Refining an antibody Fv against PurS

The target is PurS, a subunit of phosphoribosylformylglycinamidine synthase, from Euryarchaeota archaeon RBG_16_68_12. The site is a helix and its neighbouring strands and loops, a surface rich in arginine and glutamate.

Target sequence: MGHGPFESLKYAVGIRGPGEVVRARVEIHLKKGVADPEGDNVLKALKLLGFQSVSAVRSIKVFEIDIGERSRAGAQTAVEEMCRKLLANPVIHDYRIRVESPKAPPRVRKRSARR

Starting Fv: VH: EVQLQESGPSLVKPSQTLSLTCSVTGDSITDNFWSWIRKFPGNKLEYMGYIDQDGITSYHPSLKSRISITRDTSKNQHYLQLSSVTTEDTATYYCANTSKGYWGEGTLVTVSA VL: DIVLTQSPATLSVTPGDSVSLSCRASQSVSKNLHWYQQKSHESPRLLIKYASTLLSGIPSRFSGSGSGTDFTLSINSVETEDFGMYFCQQDYSDPLTFGGGTKLEIK

Predicted starting complex, target first:
Amino acid sequence: MGHGPFESLKYAVGIRGPGEVVRARVEIHLKKGVADPEGDNVLKALKLLGFQSVSAVRSIKVFEIDIGERSRAGAQTAVEEMCRKLLANPVIHDYRIRVESPKAPPRVRKRSARR
Amino acid sequence: EVQLQESGPSLVKPSQTLSLTCSVTGDSITDNFWSWIRKFPGNKLEYMGYIDQDGITSYHPSLKSRISITRDTSKNQHYLQLSSVTTEDTATYYCANTSKGYWGEGTLVTVSA
Amino acid sequence: DIVLTQSPATLSVTPGDSVSLSCRASQSVSKNLHWYQQKSHESPRLLIKYASTLLSGIPSRFSGSGSGTDFTLSINSVETEDFGMYFCQQDYSDPLTFGGGTKLEIK
């Protein structure tokens, strides 16, 4: 359940090993006109809680993916395939991929790993 | 639906700067990676570089002193500039989104005195 | 820089033949290897992503295999429309690089 300082450090770094991890954020959106029961239920609940001016709620699933690749362009290509093969259903979803800058998490020593 | 179109001069003199425009329709250039690739006489391809969603670039090391890839998000265009050209820069230039496989038609640029 | 070496440089075949094109990387690129076809006066056409994933609209006679350093593009029963150049391309590491190409031509 809890993590000690060294356990937390491992999780903060993610993959054991080099600073060759590229992080990608994938947003999975429902296409226009597709039913969104989760969003609709949240809207209903918000209005019951007194937030009467809310006119819409749309649910979005977000994946953060750490990829052991040395190229941000390569990570973009790989995540496109992940979306096509698994993360999204092209009938009901649109997706947006954002590959983040490969800044190494602050660790024991500050070394600029330029990418 | 997504279309890429290169534009710019077809003839450039040695020592000048080659400048090309890629116009993108059907997608926002801030949502993808965009690349410049060239094909030399003799059917050799070179990946020149790319610009990411945040405007950050990565260039082929052999071109790094001469290449610039930039963008204008309001026009949904990205640009290639290659300075100090020589006849060895004669090639067909393509803009592309290689992760999705979208390519422009290409534009032949001849560097000749 | 990761060098991609394609062989053979030229492959002469008769329509109906089955062929394999080789791409060898100077160091591992995992599965980050993609295949393009380019016909005369056309833009490159992406055939296969990630070593083996065939793109929509590409005939099933095309297939890809491999990982690491050795990759193969196979064409089962070549058709006349398949003639042209074939390139492999890696995006495992910057700079991104292409192979030297294989020309597929009619015998």
């Amino acid at each position: 359940m809890g993590h000690g300082p060294f356990e937390s450090l491992k999780y903060a770094v993610g993959i054991r090993g080099p600073g060759e991890v590229v992080r990608a954020r994938v947003e999975i959106h429902l296409k226009k006109g597709v039913a969104d029961p989760e969003g609709d239920n949240v809207l209903k609940a918000l209005k019951l809680l007194g937030f009467q001016s809310v006119s819409a709620v749309r649910s979005i699933k977000v994946f953060e993916i750490d990829i052991g690749e040395r190229s941000r362009a390569g990570a973009q290509t790989a995540v496109e395939e992940m979306c096509r093969k698994l993360l999204a259903n092209p009938v009901i979803h649109d997706y947006r991929i954002r590959v983040e800058s490969p800044k190494a998490p602050p660790r024991v020593r500050k070394r600029s790993a330029r990418r | 639906e997504v279309q890429l179109q290169e534009s710019g001069p077809s003839l450039v003199k040695p020592s000048q700067t080659l400048s090309l425009t890629c116009s993108v329709t059907g997608d926002s250039i801030t949502d993808n990676f965009w690349s410049w690739i060239r094909k030399f006489p003799g059917n050799k391809l070179e990946y020149m570089g790319y610009i990411d969603q945040d405007g950050i670039t990565s260039y082929h090391p052999s071109l790094k002193s001469r290449i610039s890839i930039t963008r204008d998000t309001s026009k949904n265009q990205h640009y290639l500039q290659l300075s100090s050209v020589t006849t060895e820069d004669t090639a067909t230039y393509y803009c592309a989104n290689t992760s999705k496989g979208y390519w422009g038609e290409g534009t032949l640029v001849t560097v000749s005195a | 820089d990761i060098v991609l070496t394609q062989s053979p440089a030229t492959l002469s075949v008769t329509p109906g033949d089955s062929v394999s094109l080789s791409c060898r990387a100077s160091q591992s690129v995992s599965k980050n290897l993609h295949w393009y076809q380019q016909k005369s006066h056309e833009s490159p056409r992406l055939l296969i992503k990630y070593a083996s994933t065939l793109l929509s609209g590409i005939p099933s006679r095309f297939s890809g295999s491999g990982s690491g350093t050795d990759f193969t593009l196979s064409i089962n029963s070549v058709e006349t429309e398949d003639f042209g150049m074939y390139f492999c391309q890696q995006d495992y590491s910057d700079p991104l690089t292409f192979g030297g190409g294989t020309k597929l031509e009619i015998k």

Binder residues carry H: for the heavy chain or L: for the light chain, and target residues have no prefix. Numbering is sequential along each chain. All structures and effects on binding here are computed, not measured. Each mutant is made from, and compared with, the best design so far, initially the starting Fv.

We begin with H:Y50N + L:N32V. H:Y50 rests against A73, and L:N32 hydrogen bonds to E69. Adding this pair should make little difference to binding, and it is not kept. Both contacts fade, while L:Y50 and L:Y92 pick up others that may compensate.

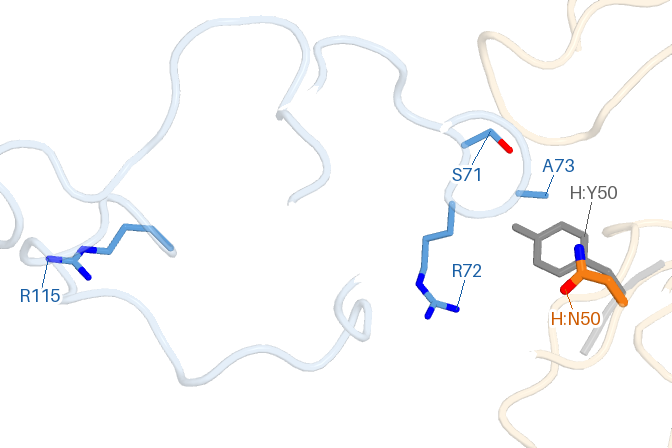
H:Y50N near S71, R72 and A73, with the old side chain in gray, the new one in orange and target residues in blue. Dashes in these pictures mark polar contacts in a single prediction; the description keeps to bonds found in a majority of the models.

H:K100R changes a CDR-H3 lysine that forms a salt bridge with E80. The arginine form is predicted to grip the target about as tightly, so lysine stays. Arginine makes the same bridge, suggesting that either positive side chain serves.

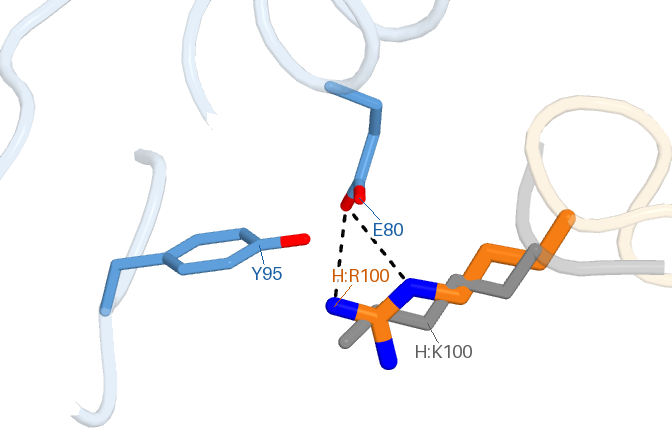
H:K100R with target residues E80 and Y95.

L:D91G + L:L96K alters CDR-L3. L:D91 hydrogen bonds to T77 and, backbone to backbone, to G74, while L:L96 only grazes S71 and A73. The predicted outcome is a large loss of binding, and the pair is dropped. No reliable pose emerges. Glycine may loosen the loop, or lysine may fit poorly beside the helix.

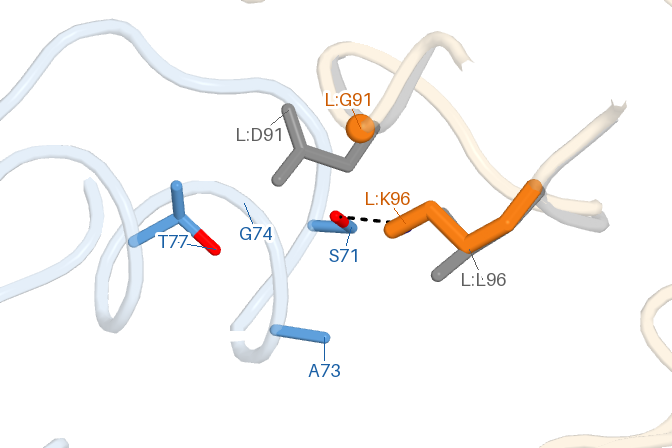
L:D91G + L:L96K with S71, A73, G74 and T77.

In H:Y50I + H:Q53I, the tyrosine on A73 changes along with a glutamine that lies against R98 and bonds to the I97 backbone. Adding these edits should make binding much weaker, so neither is kept. The complex cannot be placed with confidence. Isoleucine cannot make the glutamine's hydrogen bond, but its branched shape could be the trouble at either position.

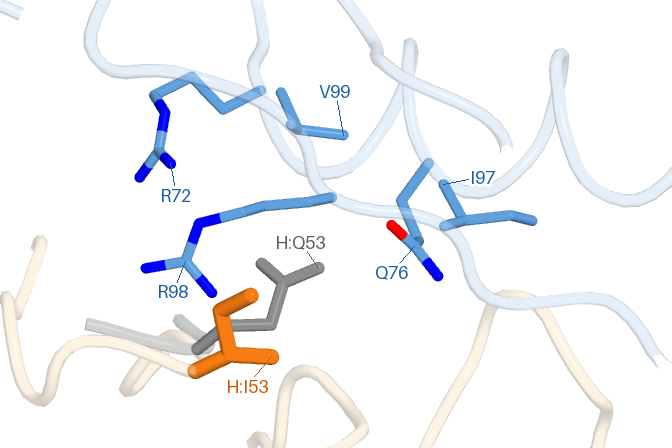
H:Q53I laid onto the earlier design's pose, with R72, Q76, I97, R98 and V99.

H:D31K + L:T53V replaces an aspartate at the edge of R96 and I97, and a threonine hydrogen bonded to K85. This form is expected to grip less tightly and is set aside. The lysine puts positive charge near R96, and valine lacks the hydroxyl for bonding to K85. Either could contribute.

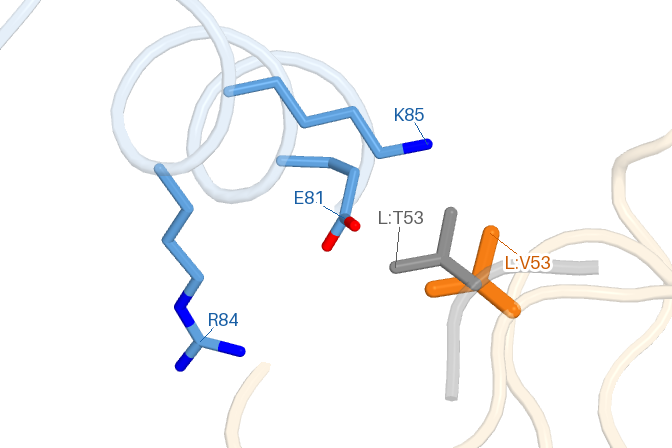
L:T53V with E81, R84 and K85.

H:F33E + L:Y50K swaps aromatic rings for charges. H:F33 sits among R72, A73, Q76 and V99, and L:Y50 covers A78. The computed outcome is a large loss of binding, and both rings stay. The mutant has no dependable pose, plausibly because charged groups are costly to bury against nonpolar patches.

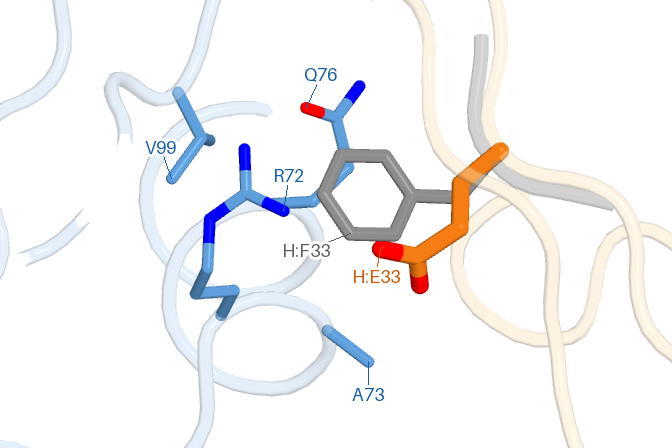
H:F33E laid onto the earlier design's pose, with R72, A73, Q76 and V99.

H:Q53N + L:N32D revisits the residues bonded to the I97 backbone and to E69. Adding them should leave binding about the same, and they are not carried forward. H:N53 bonds to the V99 backbone instead, and L:D32 forms a salt bridge with R70. CDR-L3 trades some bonds too, so gains and losses appear to balance.

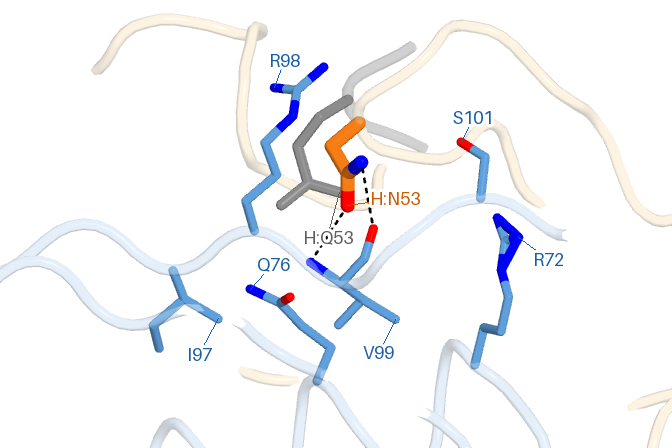
H:Q53N with R72, Q76, I97, R98, V99 and S101.

L:K49H changes a framework lysine that has a salt bridge with E81. The histidine form is predicted to grip more tightly and becomes the best design so far. Its ring lies against T77, E80, E81 and R84, hydrogen bonding to E81 and R84. This broader fit on the helix probably outweighs the lost bridge, though bonds shift elsewhere too, including L:N32 moving from E69 to R70.

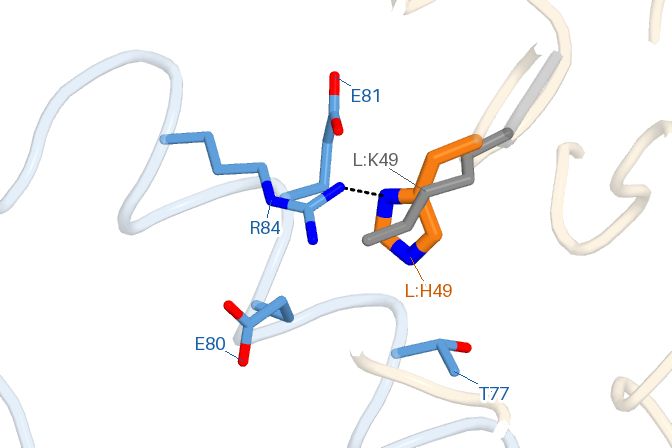
L:K49H with T77, E80, E81 and R84.

Next comes H:S99H + L:Y92F. H:S99 touches T77, while L:Y92 leans on R70 and bonds to the backbones of E69 and S71. The predicted outcome is no real change in binding, so the pair is left out. H:H99 reaches A73 and Q76 and bonds to T77, and L:F92 keeps the S71 backbone bond. The loss of H:F33's contact with V99 and L:N32's bond to T77 may offset the gains.

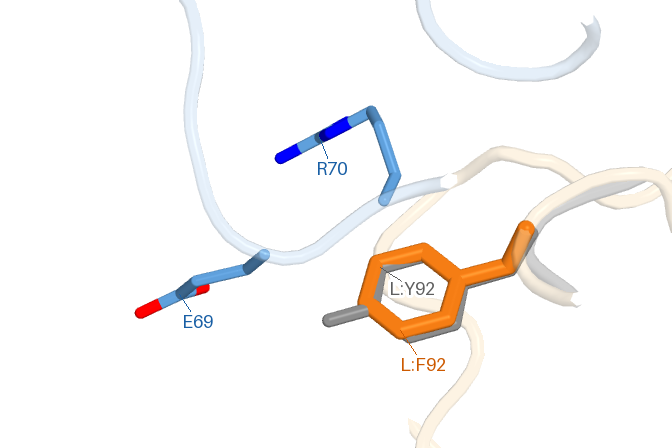
L:Y92F with E69 and R70.

H:I56L + L:Y92F pairs the same tyrosine edit with a change to an isoleucine that brushes S101. Adding these should make binding tighter, and both are carried forward. L:F92 retains the R70 and S71 contacts, H:L56 only skims S101 and P102, and the H:S99 backbone gains a bond to R84. The tyrosine hydroxyl seems dispensable, but these small shifts do not clearly explain the gain or credit either edit.

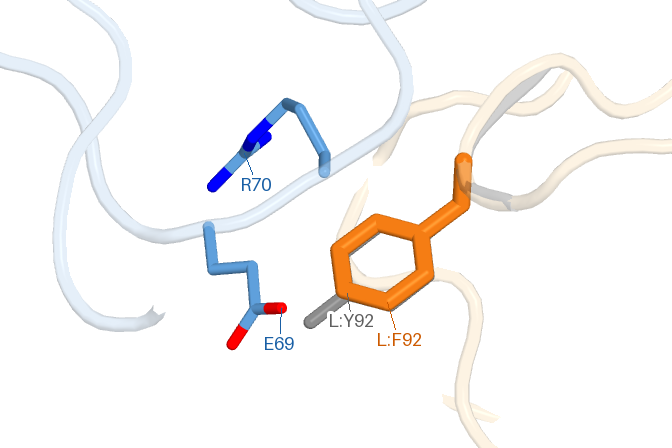
L:Y92F with target residues E69 and R70.

L:N32Q + L:D91Q lengthens two side chains at the start of the helix. L:N32 now bonds to R70, G74 and T77, and L:D91 fits against A73, G74 and T77. This form is expected to grip far less tightly and is discarded. L:Q32 loses the bonds to R70 and T77, L:Q91 loses its close packing, and L:F92 lets go of the S71 backbone. The space may be too tight for two glutamines.

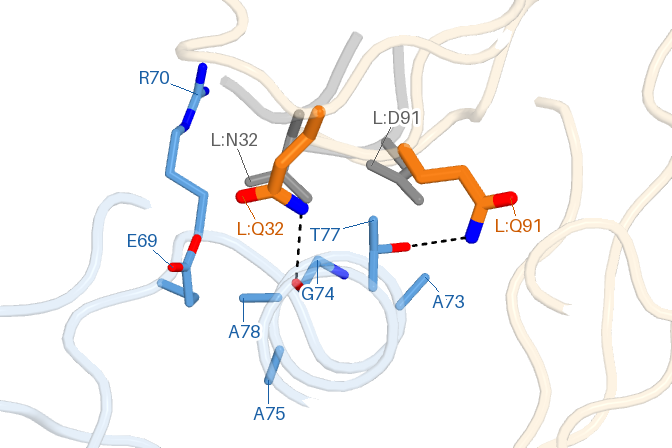
L:N32Q + L:D91Q with E69, R70, A73, G74, A75, T77 and A78.

L:H49K puts lysine back in place of the histidine spanning T77, E80, E81 and R84. The computed outcome is a large loss of binding, so histidine stays. The E81 salt bridge returns, but the wider contact disappears, along with the H:S99 bond to R84. Both directions of this single swap suggest that the ring's fit is worth more here than a full charge.

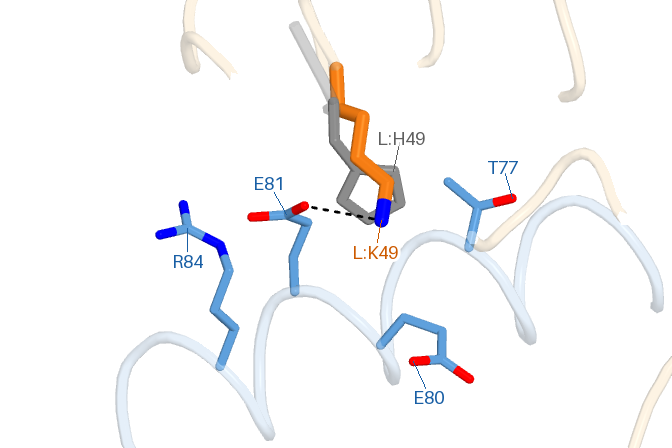
L:H49K with T77, E80, E81 and R84.

In L:T53S + L:L55W, the threonine currently bonds to E81, and the leucine barely reaches R84. Adding the pair should tighten binding, making this the best design so far. L:S53 bonds to both E81 and R84, L:W55 lies against R84, and the L:L54 backbone bonds to it as well, while L:H49 and H:S99 release it. Aromatic faces suit arginine's flat guanidinium group, so the two edits may hold R84 better together, though neither is tested alone.

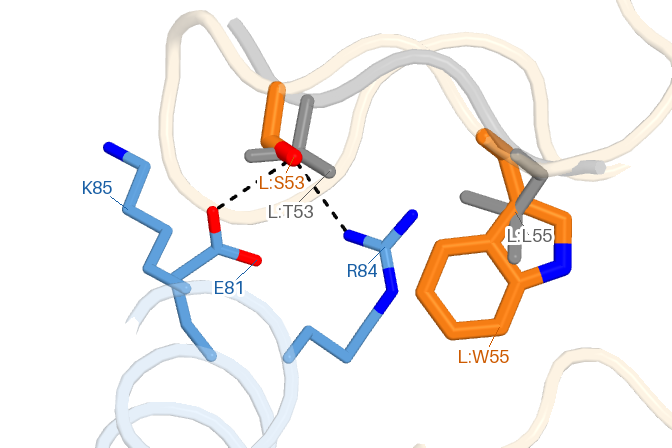
L:T53S + L:L55W with E81, R84 and K85.

H:D31N + H:S58T changes an aspartate that now has a salt bridge with R96, and a serine with no stable target contact. This form is predicted to grip about as tightly and is not adopted. The bridge is lost, while H:T58 bonds to R72 and H:L56 settles against it, which could be an even trade.

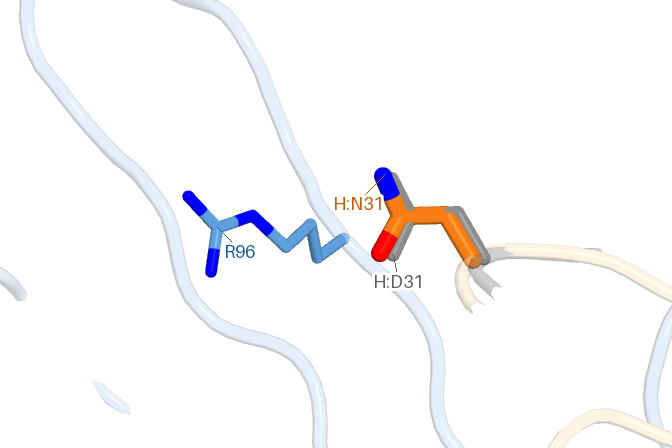
H:D31N with target residue R96.

H:D31N alone tests the aspartate paired with R96. The predicted outcome is no real change in binding, and aspartate stays. Asparagine again only brushes R96 and I97. The bridge therefore seems to add little, and the new R72 contacts in the previous mutant were apparently not needed to compensate.

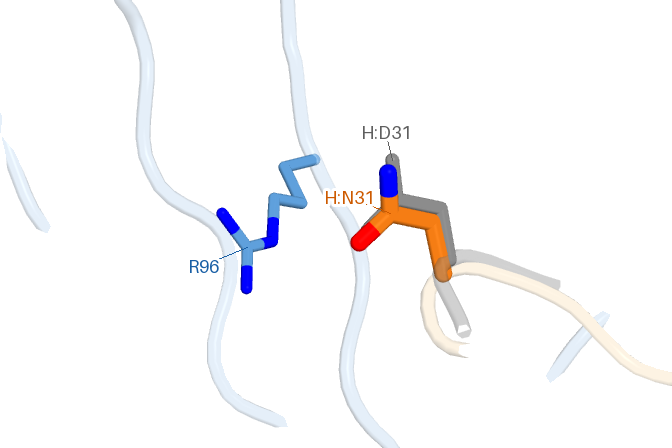
H:D31N beside R96.

H:L56W + L:L54D replaces a leucine just touching S101 and another whose backbone bonds to R84. Adding them should make binding about the same, so they are not kept. H:W56 reaches P102 and P106, perhaps too peripheral to matter, and L:D54 preserves the backbone bond, which needs no particular side chain.

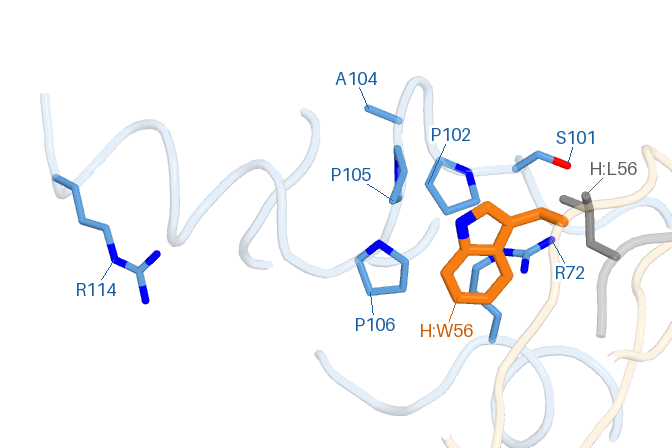
H:L56W with R72, S101, P102, A104, P105, P106 and R114.

The overall best design carries H:I56L + L:K49H + L:T53S + L:L55W + L:Y92F. It is predicted to bind far better than the starting Fv, with moderate confidence in the modelled interface.

Final Fv: VH: EVQLQESGPSLVKPSQTLSLTCSVTGDSITDNFWSWIRKFPGNKLEYMGYIDQDGLTSYHPSLKSRISITRDTSKNQHYLQLSSVTTEDTATYYCANTSKGYWGEGTLVTVSA VL: DIVLTQSPATLSVTPGDSVSLSCRASQSVSKNLHWYQQKSHESPRLLIHYASSLWSGIPSRFSGSGSGTDFTLSINSVETEDFGMYFCQQDFSDPLTFGGGTKLEIK

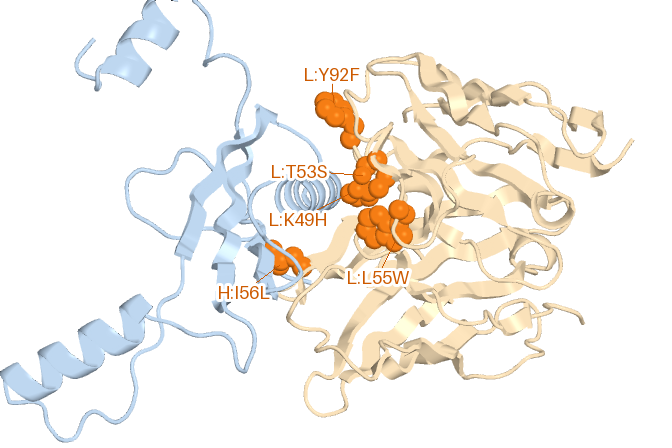
The final complex, with the target in pale blue, the binder in pale orange and side chains that differ from the start as orange spheres.

The predictions favor a binder that fits closely along this target's helix. The clearest preference is histidine over lysine at L:49, facing T77, E80 and E81. Nearby, they favor a small hydroxyl at L:53 together with tryptophan at L:55 to hold R84. At the start of the helix, they favor keeping the compact L:N32 and L:D91 around G74 and T77, with a ring at L:92 against R70. The aromatic H:F33 and L:Y50 are also best retained, although the evidence for all these retained residues comes from paired edits.

Around that core, the modelled interface uses lysine or arginine at H:100 for E80, an amide at H:53 for the strand backbone, and the untested H:D52 and H:D54 for R72 and R98. The R96 salt bridge looks optional, and extra bulk at H:56 shows no clear benefit. The predictions argue against putting charges in place of the central rings, shrinking or lengthening L:91 in the pairs tried, placing isoleucine at both H:50 and H:53, and combining a positive charge near R96 with loss of the L:53 hydroxyl.